A tyrosine on one of the target's helices sits amid this binding site, with a leucine, several acidic side chains and a glycine- and proline-rich loop around it. The target is a ResA-related thiol:disulfide oxidoreductase from Brachybacterium, possibly just one domain, and the binder is a nanobody.

Target sequence: MEIPPEVRAAPLEVRGTTYSGDDFDSAALRGAPLVINVWYASCPPCRVEAPALKAVHADYGPPGVEFVGVNTRDKAGPAAAFEETFGITYPSIPDPDGAVIASMDGSVSPNAVPTTLILDAEGRVAARITNAADQSTLESLLDAVLEEGA

Starting nanobody: QVQLVESGGGLVQAGGSLRLACIASGRLGPRYTVAWFRQAPGKEREFVAAIRLYKSIPYYGESVKGRFTISRDNAKNTVYLQMNRLKPEDTAVYFCAAKKTLTAAVDTDENYDFWGQGTQVTVSS

Predicted structure:
Amino acid sequence: MEIPPEVRAAPLEVRGTTYSGDDFDSAALRGAPLVINVWYASCPPCRVEAPALKAVHADYGPPGVEFVGVNTRDKAGPAAAFEETFGITYPSIPDPDGAVIASMDGSVSPNAVPTTLILDAEGRVAARITNAADQSTLESLLDAVLEEGA
Amino acid sequence: QVQLVESGGGLVQAGGSLRLACIASGRLGPRYTVAWFRQAPGKEREFVAAIRLYKSIPYYGESVKGRFTISRDNAKNTVYLQMNRLKPEDTAVYFCAAKKTLTAAVDTDENYDFWGQGTQVTVSS
Repeated sequence: MEIPPEVRAAPLEVRGTTYSGDDFDSAALRGAPLVINVWYASCPPCRVEAPALKAVHADYGPPGVEFVGVNTRDKAGPAAAFEETFGITYPSIPDPDGAVIASMDGSVSPNAVPTTLILDAEGRVAARITNAADQSTLESLLDAVLEEGA
Repeated sequence: QVQLVESGGGLVQAGGSLRLACIASGRLGPRYTVAWFRQAPGKEREFVAAIRLYKSIPYYGESVKGRFTISRDNAKNTVYLQMNRLKPEDTAVYFCAAKKTLTAAVDTDENYDFWGQGTQVTVSS
């Protein structure tokens, strides 16, 4: 689902501590688009989309587009194993209690994993992909959001 | 699938100016960076300048900073290199190149996927 700029809701804030112990706050990243990927390691469609996320991060990532995962179930070990297997290098926030998802103002259903959100440079939700994302869809959505900030 | 064609090269006296144009055959969206590299006879290819199309951010090699300006014309899918106060050491074949990633270094020729044929710039003393 792609959301036109004129009807986007208020900026979304995502905050938490990543598996590596770093603080993450999406409000500090205004000025760049942000991809938020909601996932867990034993999720079959999460595995299907992981190569696409890797490829898009390689081409669009910092200093262009920021990326963060929100992991709904895993302790650090299983999350790290998934990331190693699929070559995922952007950080994830563990969210086993669902508090981070709950703070997203209904943008993500806790039962809809995977979900990928693309925020514009002002932090507003510009697109939502439920189920496995493919590379061409991610690229088209990111190109559109980047064009808005050009 | 991007094709690049350079124009604007030629012979100019030292202290003079030239404007090179790099014309793309397809759309160059904001994920692209366009750069100029140059190669003098017997020398390695050298980074001159780049423009990241997302937010139109320019980058310059040290030998040209303050003398050259890179810019784009959105209406024509063209990137320009304005070369002022030219010196004999600026004599080279100038190549336009494009890369389709936001992440890779702008000054490294191996990161560029698409290349023009080159245009000769000769600066006489």

All structures here are modeled, so every effect on binding is a prediction rather than a measurement. Numbering runs sequentially along each chain, without an antibody scheme, and every edit is to the binder.

Initially, the binder's CDR1 loop reaches target D59, Y60, E139, L146 and E147. CDR2 meets target G31, L146 and G149, while CDR3 follows the target from A58 to G64.

What happens with L102M in CDR3? The edit is predicted to be advantageous. Like leucine, methionine makes a backbone-to-backbone hydrogen bond with target D59 and rests against Y60, G64 and L146. Its more flexible chain may fit that hydrophobic surface better. This candidate becomes the working design.

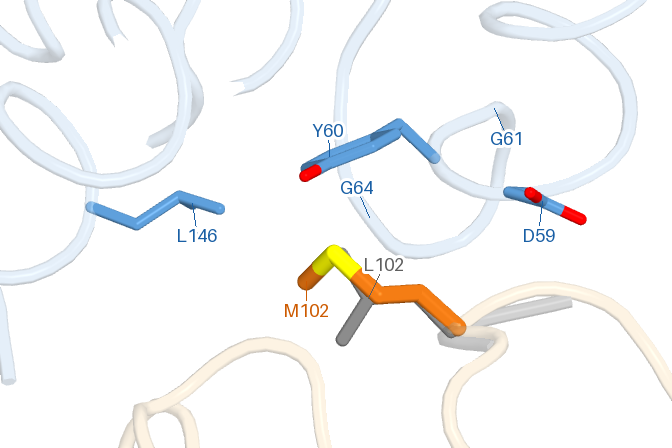
L102M beside target D59, Y60, G64 and L146, with the old side chain gray, the new one orange and the target blue. Throughout, dashed lines are the polar contacts of just the one model drawn; only those that persist from model to model count as bonds in the text.

How do R27K and R31F fare in CDR1? By the model, this candidate is far less likely to bind. R27 forms a salt bridge with target E147, while R31 pairs with D59 and E139 and hydrogen-bonds to Y60. Phenylalanine can do neither job, a plausible cause, but the candidate has no reliable pose and the edits are not separated.

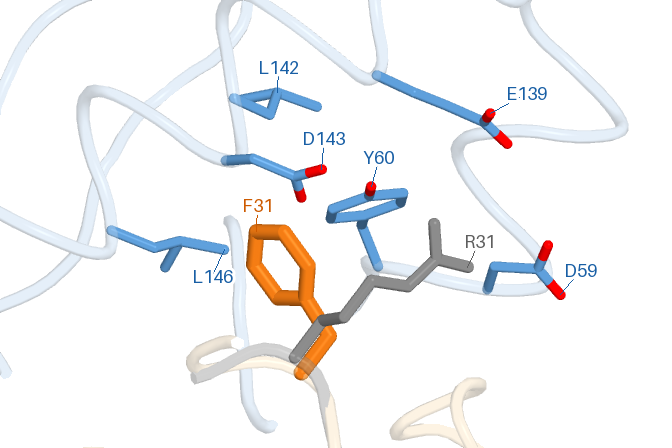
R31F, laid onto the earlier pose, near target D59, Y60 and E139.

What about R52L and K55G in CDR2, with T101S in CDR3? The combination is predicted to be damaging. Position 52 still only grazes target P63, and position 101 trades packing against target D59 for a hydrogen bond to its backbone. K55 bonds to the backbone of target G31, whereas glycine makes no lasting contact, which may explain the cost.

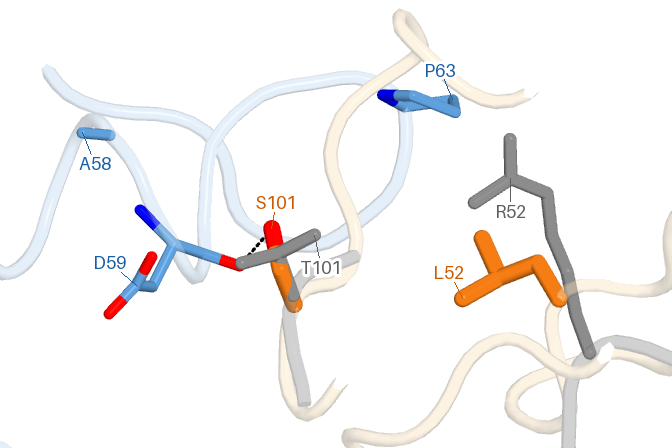
T101S and R52L with target A58, D59 and P63.

What does R31Q do alone? It is predicted to be severely damaging. Glutamine hydrogen-bonds to target D143 but gives up arginine's contacts with D59, E139 and Y60. A shorter, neutral side chain appears poorly suited to this acidic patch.

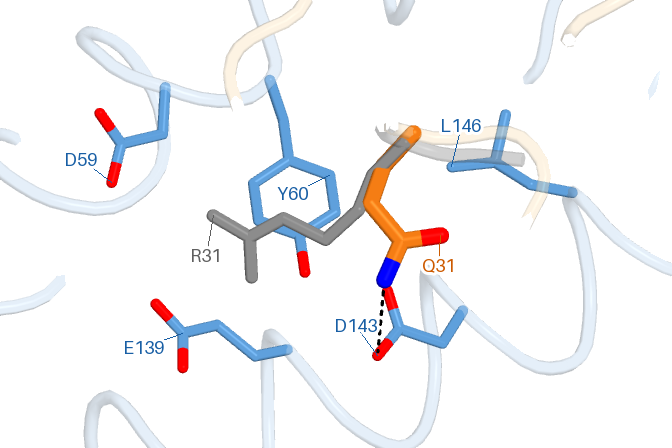
R31Q among target D59, Y60, E139 and D143.

Where do R52H and T103S lead? They make binding much less likely in the model. Histidine rests against target P63, which arginine only brushes. In CDR3, serine keeps threonine's hydrogen bond to the backbone of target A58 and its contact with G61, but stops packing against A58. These small shifts do not explain so large a drop.

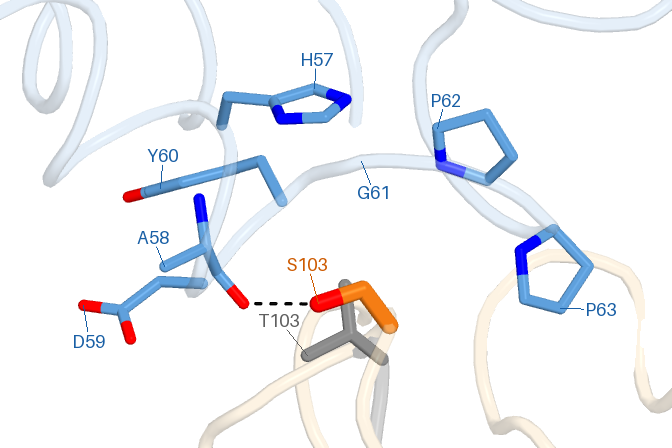
T103S beside target A58, G61 and P63.

What comes of G29K and P30K in CDR1, with T101N? Together they are predicted to be advantageous. K29 forms a salt bridge with target D143, where glycine only skims E147. K30 hydrogen-bonds with target E147, whereas proline simply rests against L146, E147 and A150. N101 stays against target D59. Elsewhere, binder R52 settles onto target P63, and binder R31 loses its D59 salt bridge. Extra positive charge probably suits this acidic helix, though no edit is isolated. All three enter the working design.

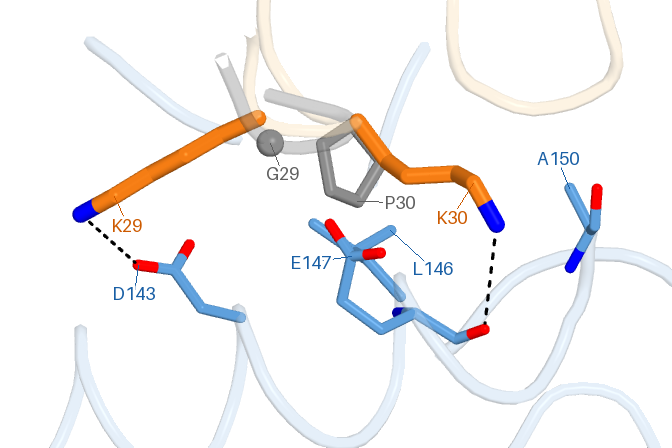
G29K and P30K with target D143, L146, E147 and A150.

How does that design respond to K29E, R31V and T103F? It becomes far less likely to bind, by the model, and cannot be placed reliably. Glutamate would face the like charge of target D143, valine may fall short of Y60, and phenylalanine may crowd A58 and G61.

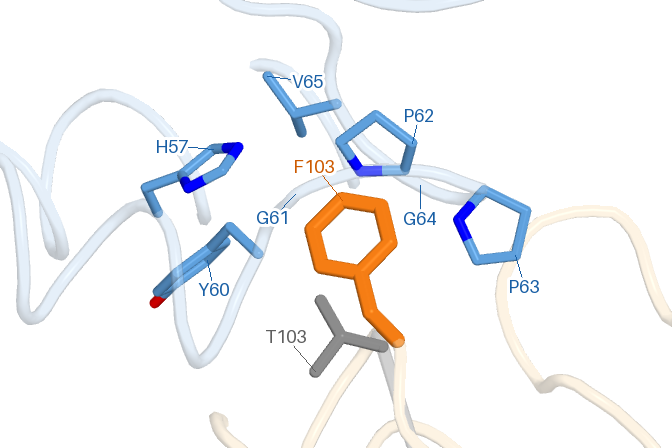
T103F, laid onto the earlier pose, near target H57, G61 and P62.

What follows from Y54L in CDR2 with M102Y? The prediction is heavy damage, with no dependable pose. Y54 lies against target P33, L146 and G149, a surface leucine may cover less well. A rigid tyrosine might also fit badly where M102 meets target Y60 and G64.

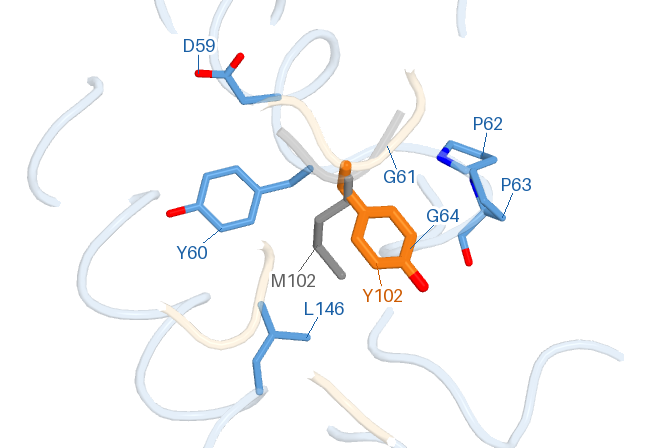
M102Y, overlaid on the earlier pose, with target Y60, G64 and L146.

And V106R, farther along CDR3? This edit is predicted to be strongly damaging. Neither side chain contacts the target consistently, yet binder T103 loses its hydrogen bond and packing with target A58. The effect seems indirect, perhaps through a change in loop shape.

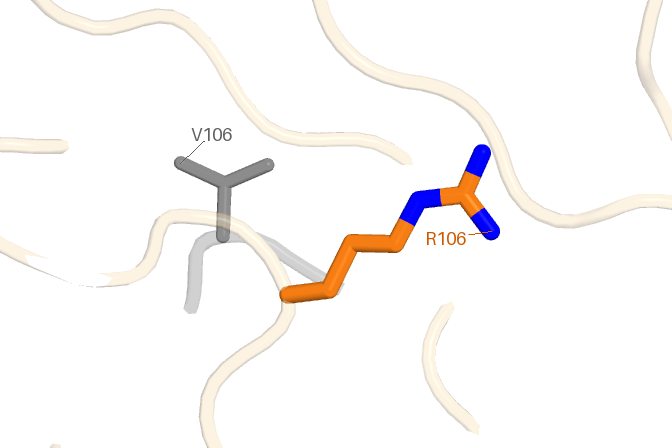
V106R, with no target residue close enough to draw.

What do K30A and T103Y bring? The model finds binding much less likely and gives no trustworthy arrangement. Alanine removes the lysine side chain that lies along target E147, and tyrosine may be too large for threonine's place beside A58 and G61.

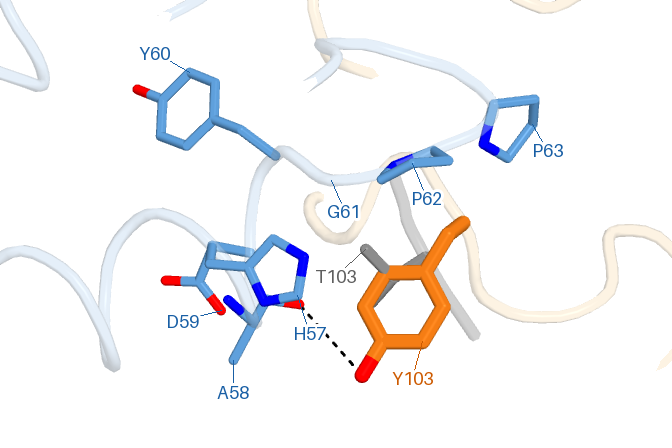
T103Y near target A58, G61 and P62.

How about K29I with Y54F? The pair is predicted to be very damaging, and its placement is uncertain. Isoleucine cannot form the salt bridge with target D143. Phenylalanine retains the ring that meets target P33 and L146 but lacks the hydroxyl. Either loss could matter.

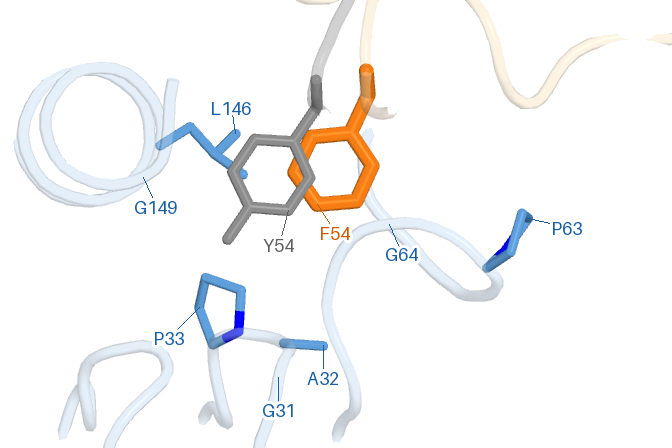
Y54F with target P33, L146 and G149.

What if R52L, Y54W and M102K come together? Modeled binding becomes far less likely, with no settled pose. Lysine would put a charge against target Y60 and L146, where burying it is probably costly. Tryptophan's bulk near target P33, or the loss of arginine beside P63, may contribute.

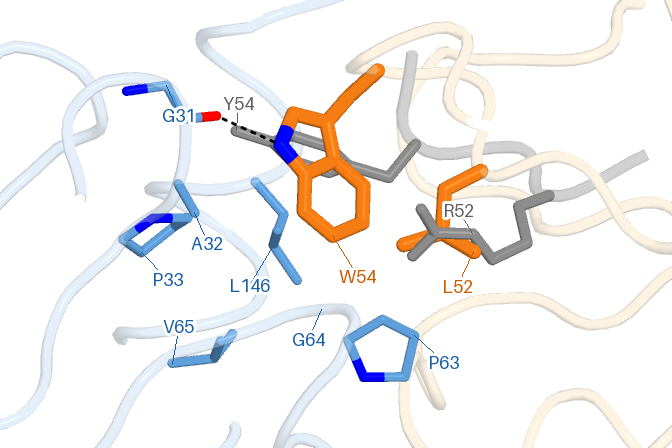
Y54W and R52L near target P33, P63 and L146.

What is the effect of R52K, K55T and T103W? They are predicted to do major damage, leaving the new contacts unknown. Position 52 keeps its charge, but threonine may not reach the backbone of target G31, and tryptophan may crowd A58 and G61.

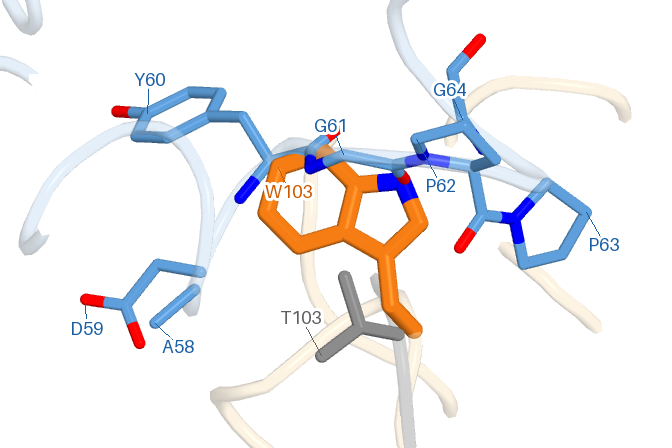
T103W, overlaid on the earlier pose, beside target A58, G61 and P63.

What does R31Q do now that K29 and K30 are present? Again, the model makes the candidate much less likely to bind. Here both arginine and glutamine rest against target Y60, but binder K30 loses a hydrogen bond to the backbone of target E147, and binder T103 stops packing against A58. Arginine may help seat the wider interface even without steady salt bridges.

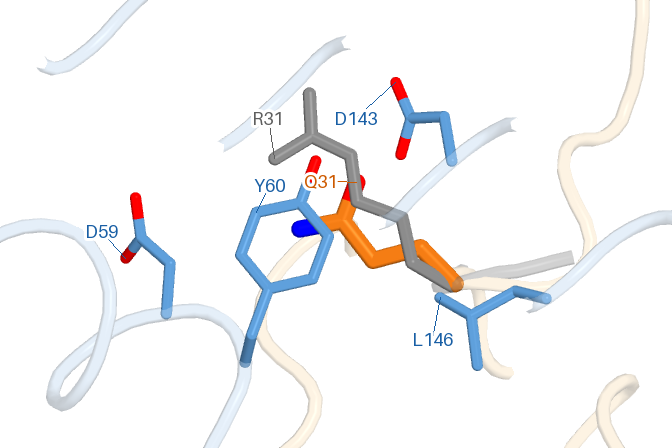
R31Q with target D59, Y60, D143 and L146.

How do Y54L and K55I turn out? They are predicted to be highly damaging, and no clear pose emerges. CDR2 loses both the ring against target P33 and L146 and the amine that can bond to the backbone of G31. Aliphatic side chains apparently cannot replace this pair.

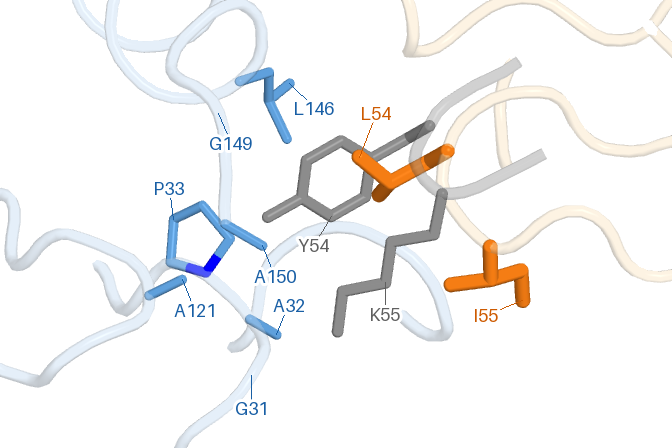
Y54L and K55I beside target G31, P33, L146 and G149.

What changes with R52Q and N101S? This candidate is more likely to bind, by the model. Q52 only skims target P63 and G64, where arginine rests on P63, and S101 stays against D59. Binder R31 regains salt bridges with target D59 and E139, and binder K30 adds packing against L146. Meanwhile, binder K30, K55 and T103 lose hydrogen bonds to the backbones of target E147, G31 and A58, respectively. The smaller side chains may let the loops resettle, though neither edit can be credited alone. Both join the working design.

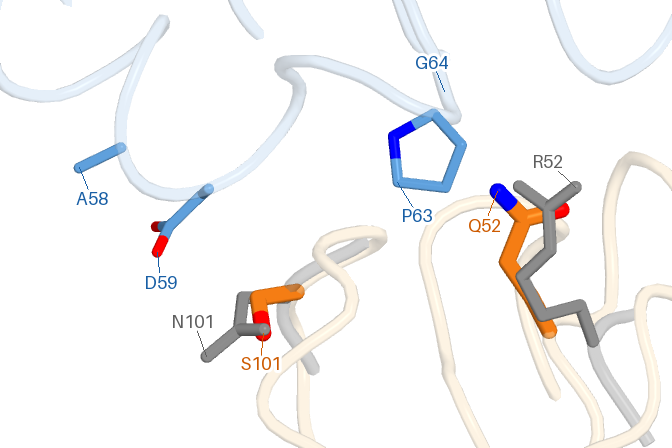
N101S and R52Q with target A58, D59, P63 and G64.

What results from S101D and T103I? Substantial damage is predicted. Isoleucine packs against target A58 and G61, which threonine now only brushes, and binder K55 recovers its bond to target G31. However, D101 sets a negative charge against target D59, a possible source of repulsion. Binder R31 also loses its salt bridge to target E139, K30 its bond to A150, and Y54 its contact with A32.

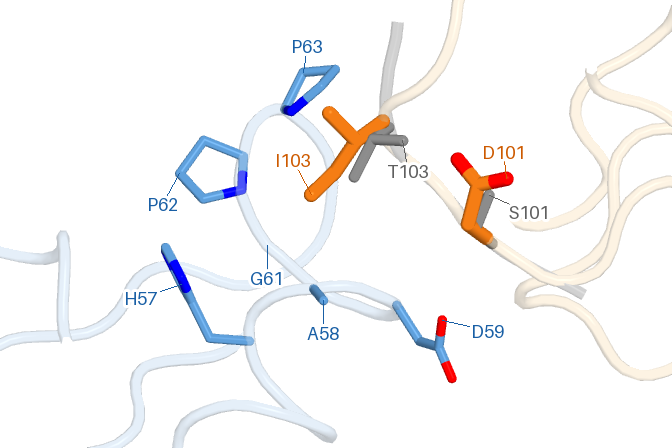
S101D and T103I near target A58, D59 and G61.

How do K30D and R31K compare with the working design? They leave it far less likely to bind, according to the model. Aspartate replaces lysine's packing and hydrogen bonds with a like charge near target E147. K31 keeps the contacts with target Y60 but lacks the salt bridges to D59 and E139, suggesting that charge alone does not reproduce arginine's geometry. Binder Y54 and K55 lose contacts too, and the two edits' shares remain unknown.

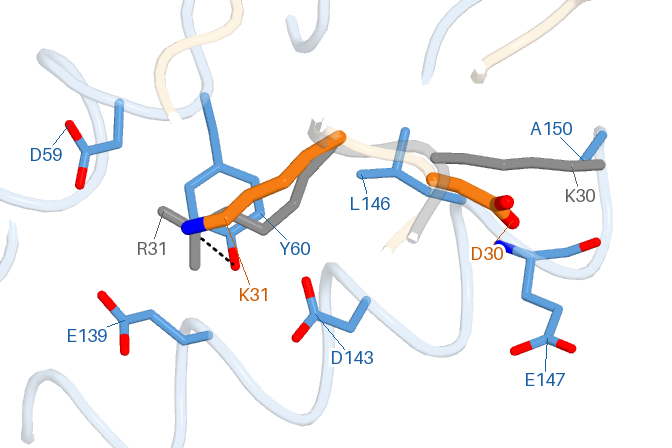
K30D and R31K among target D59, Y60, E139 and E147.

The best design overall carries G29K, P30K, R52Q, T101S and L102M. By the model, it is far more likely to bind than the start, and its interface is predicted with confidence.

Final nanobody: QVQLVESGGGLVQAGGSLRLACIASGRLKKRYTVAWFRQAPGKEREFVAAIQLYKSIPYYGESVKGRFTISRDNAKNTVYLQMNRLKPEDTAVYFCAAKKSMTAAVDTDENYDFWGQGTQVTVSS

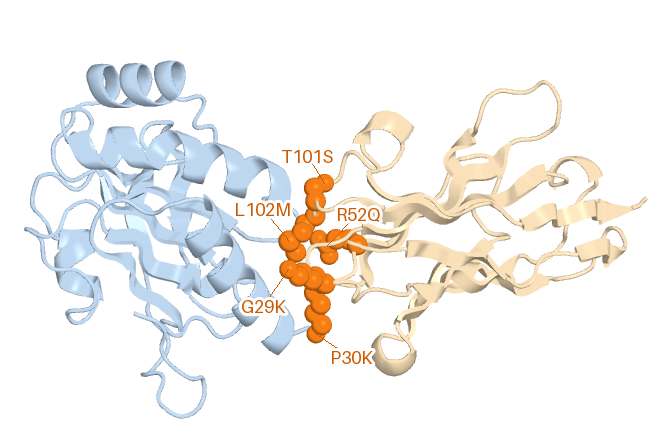
The final complex, with the target pale blue, the binder pale orange and side chains that differ from the start as orange spheres.

So what does this target want from a binder? The predictions favor a positively charged CDR1: R27 against target E147, K29 against D143, and K30 along L146, E147 and the chain's end. Arginine at binder position 31, spanning target D59, Y60 and E139, has the clearest support, since glutamine alone is predicted to be very damaging in both backgrounds tried.

Around target L146, they favor flexible, hydrophobic methionine at binder position 102 and, on evidence from combined edits only, tyrosine at 54. Binder K55 supplies a hydrogen bond to the backbone of target P63, with binder I57 packed alongside. Small, neutral, polar side chains seem to suit binder positions 101 and 103.

The predictions argue against arginine at binder position 106, despite its lack of steady target contact. Less directly, because those edits come in groups, they discourage acidic residues at 29, 30 or 101, a charge or ring at 102, and bulky side chains at 103.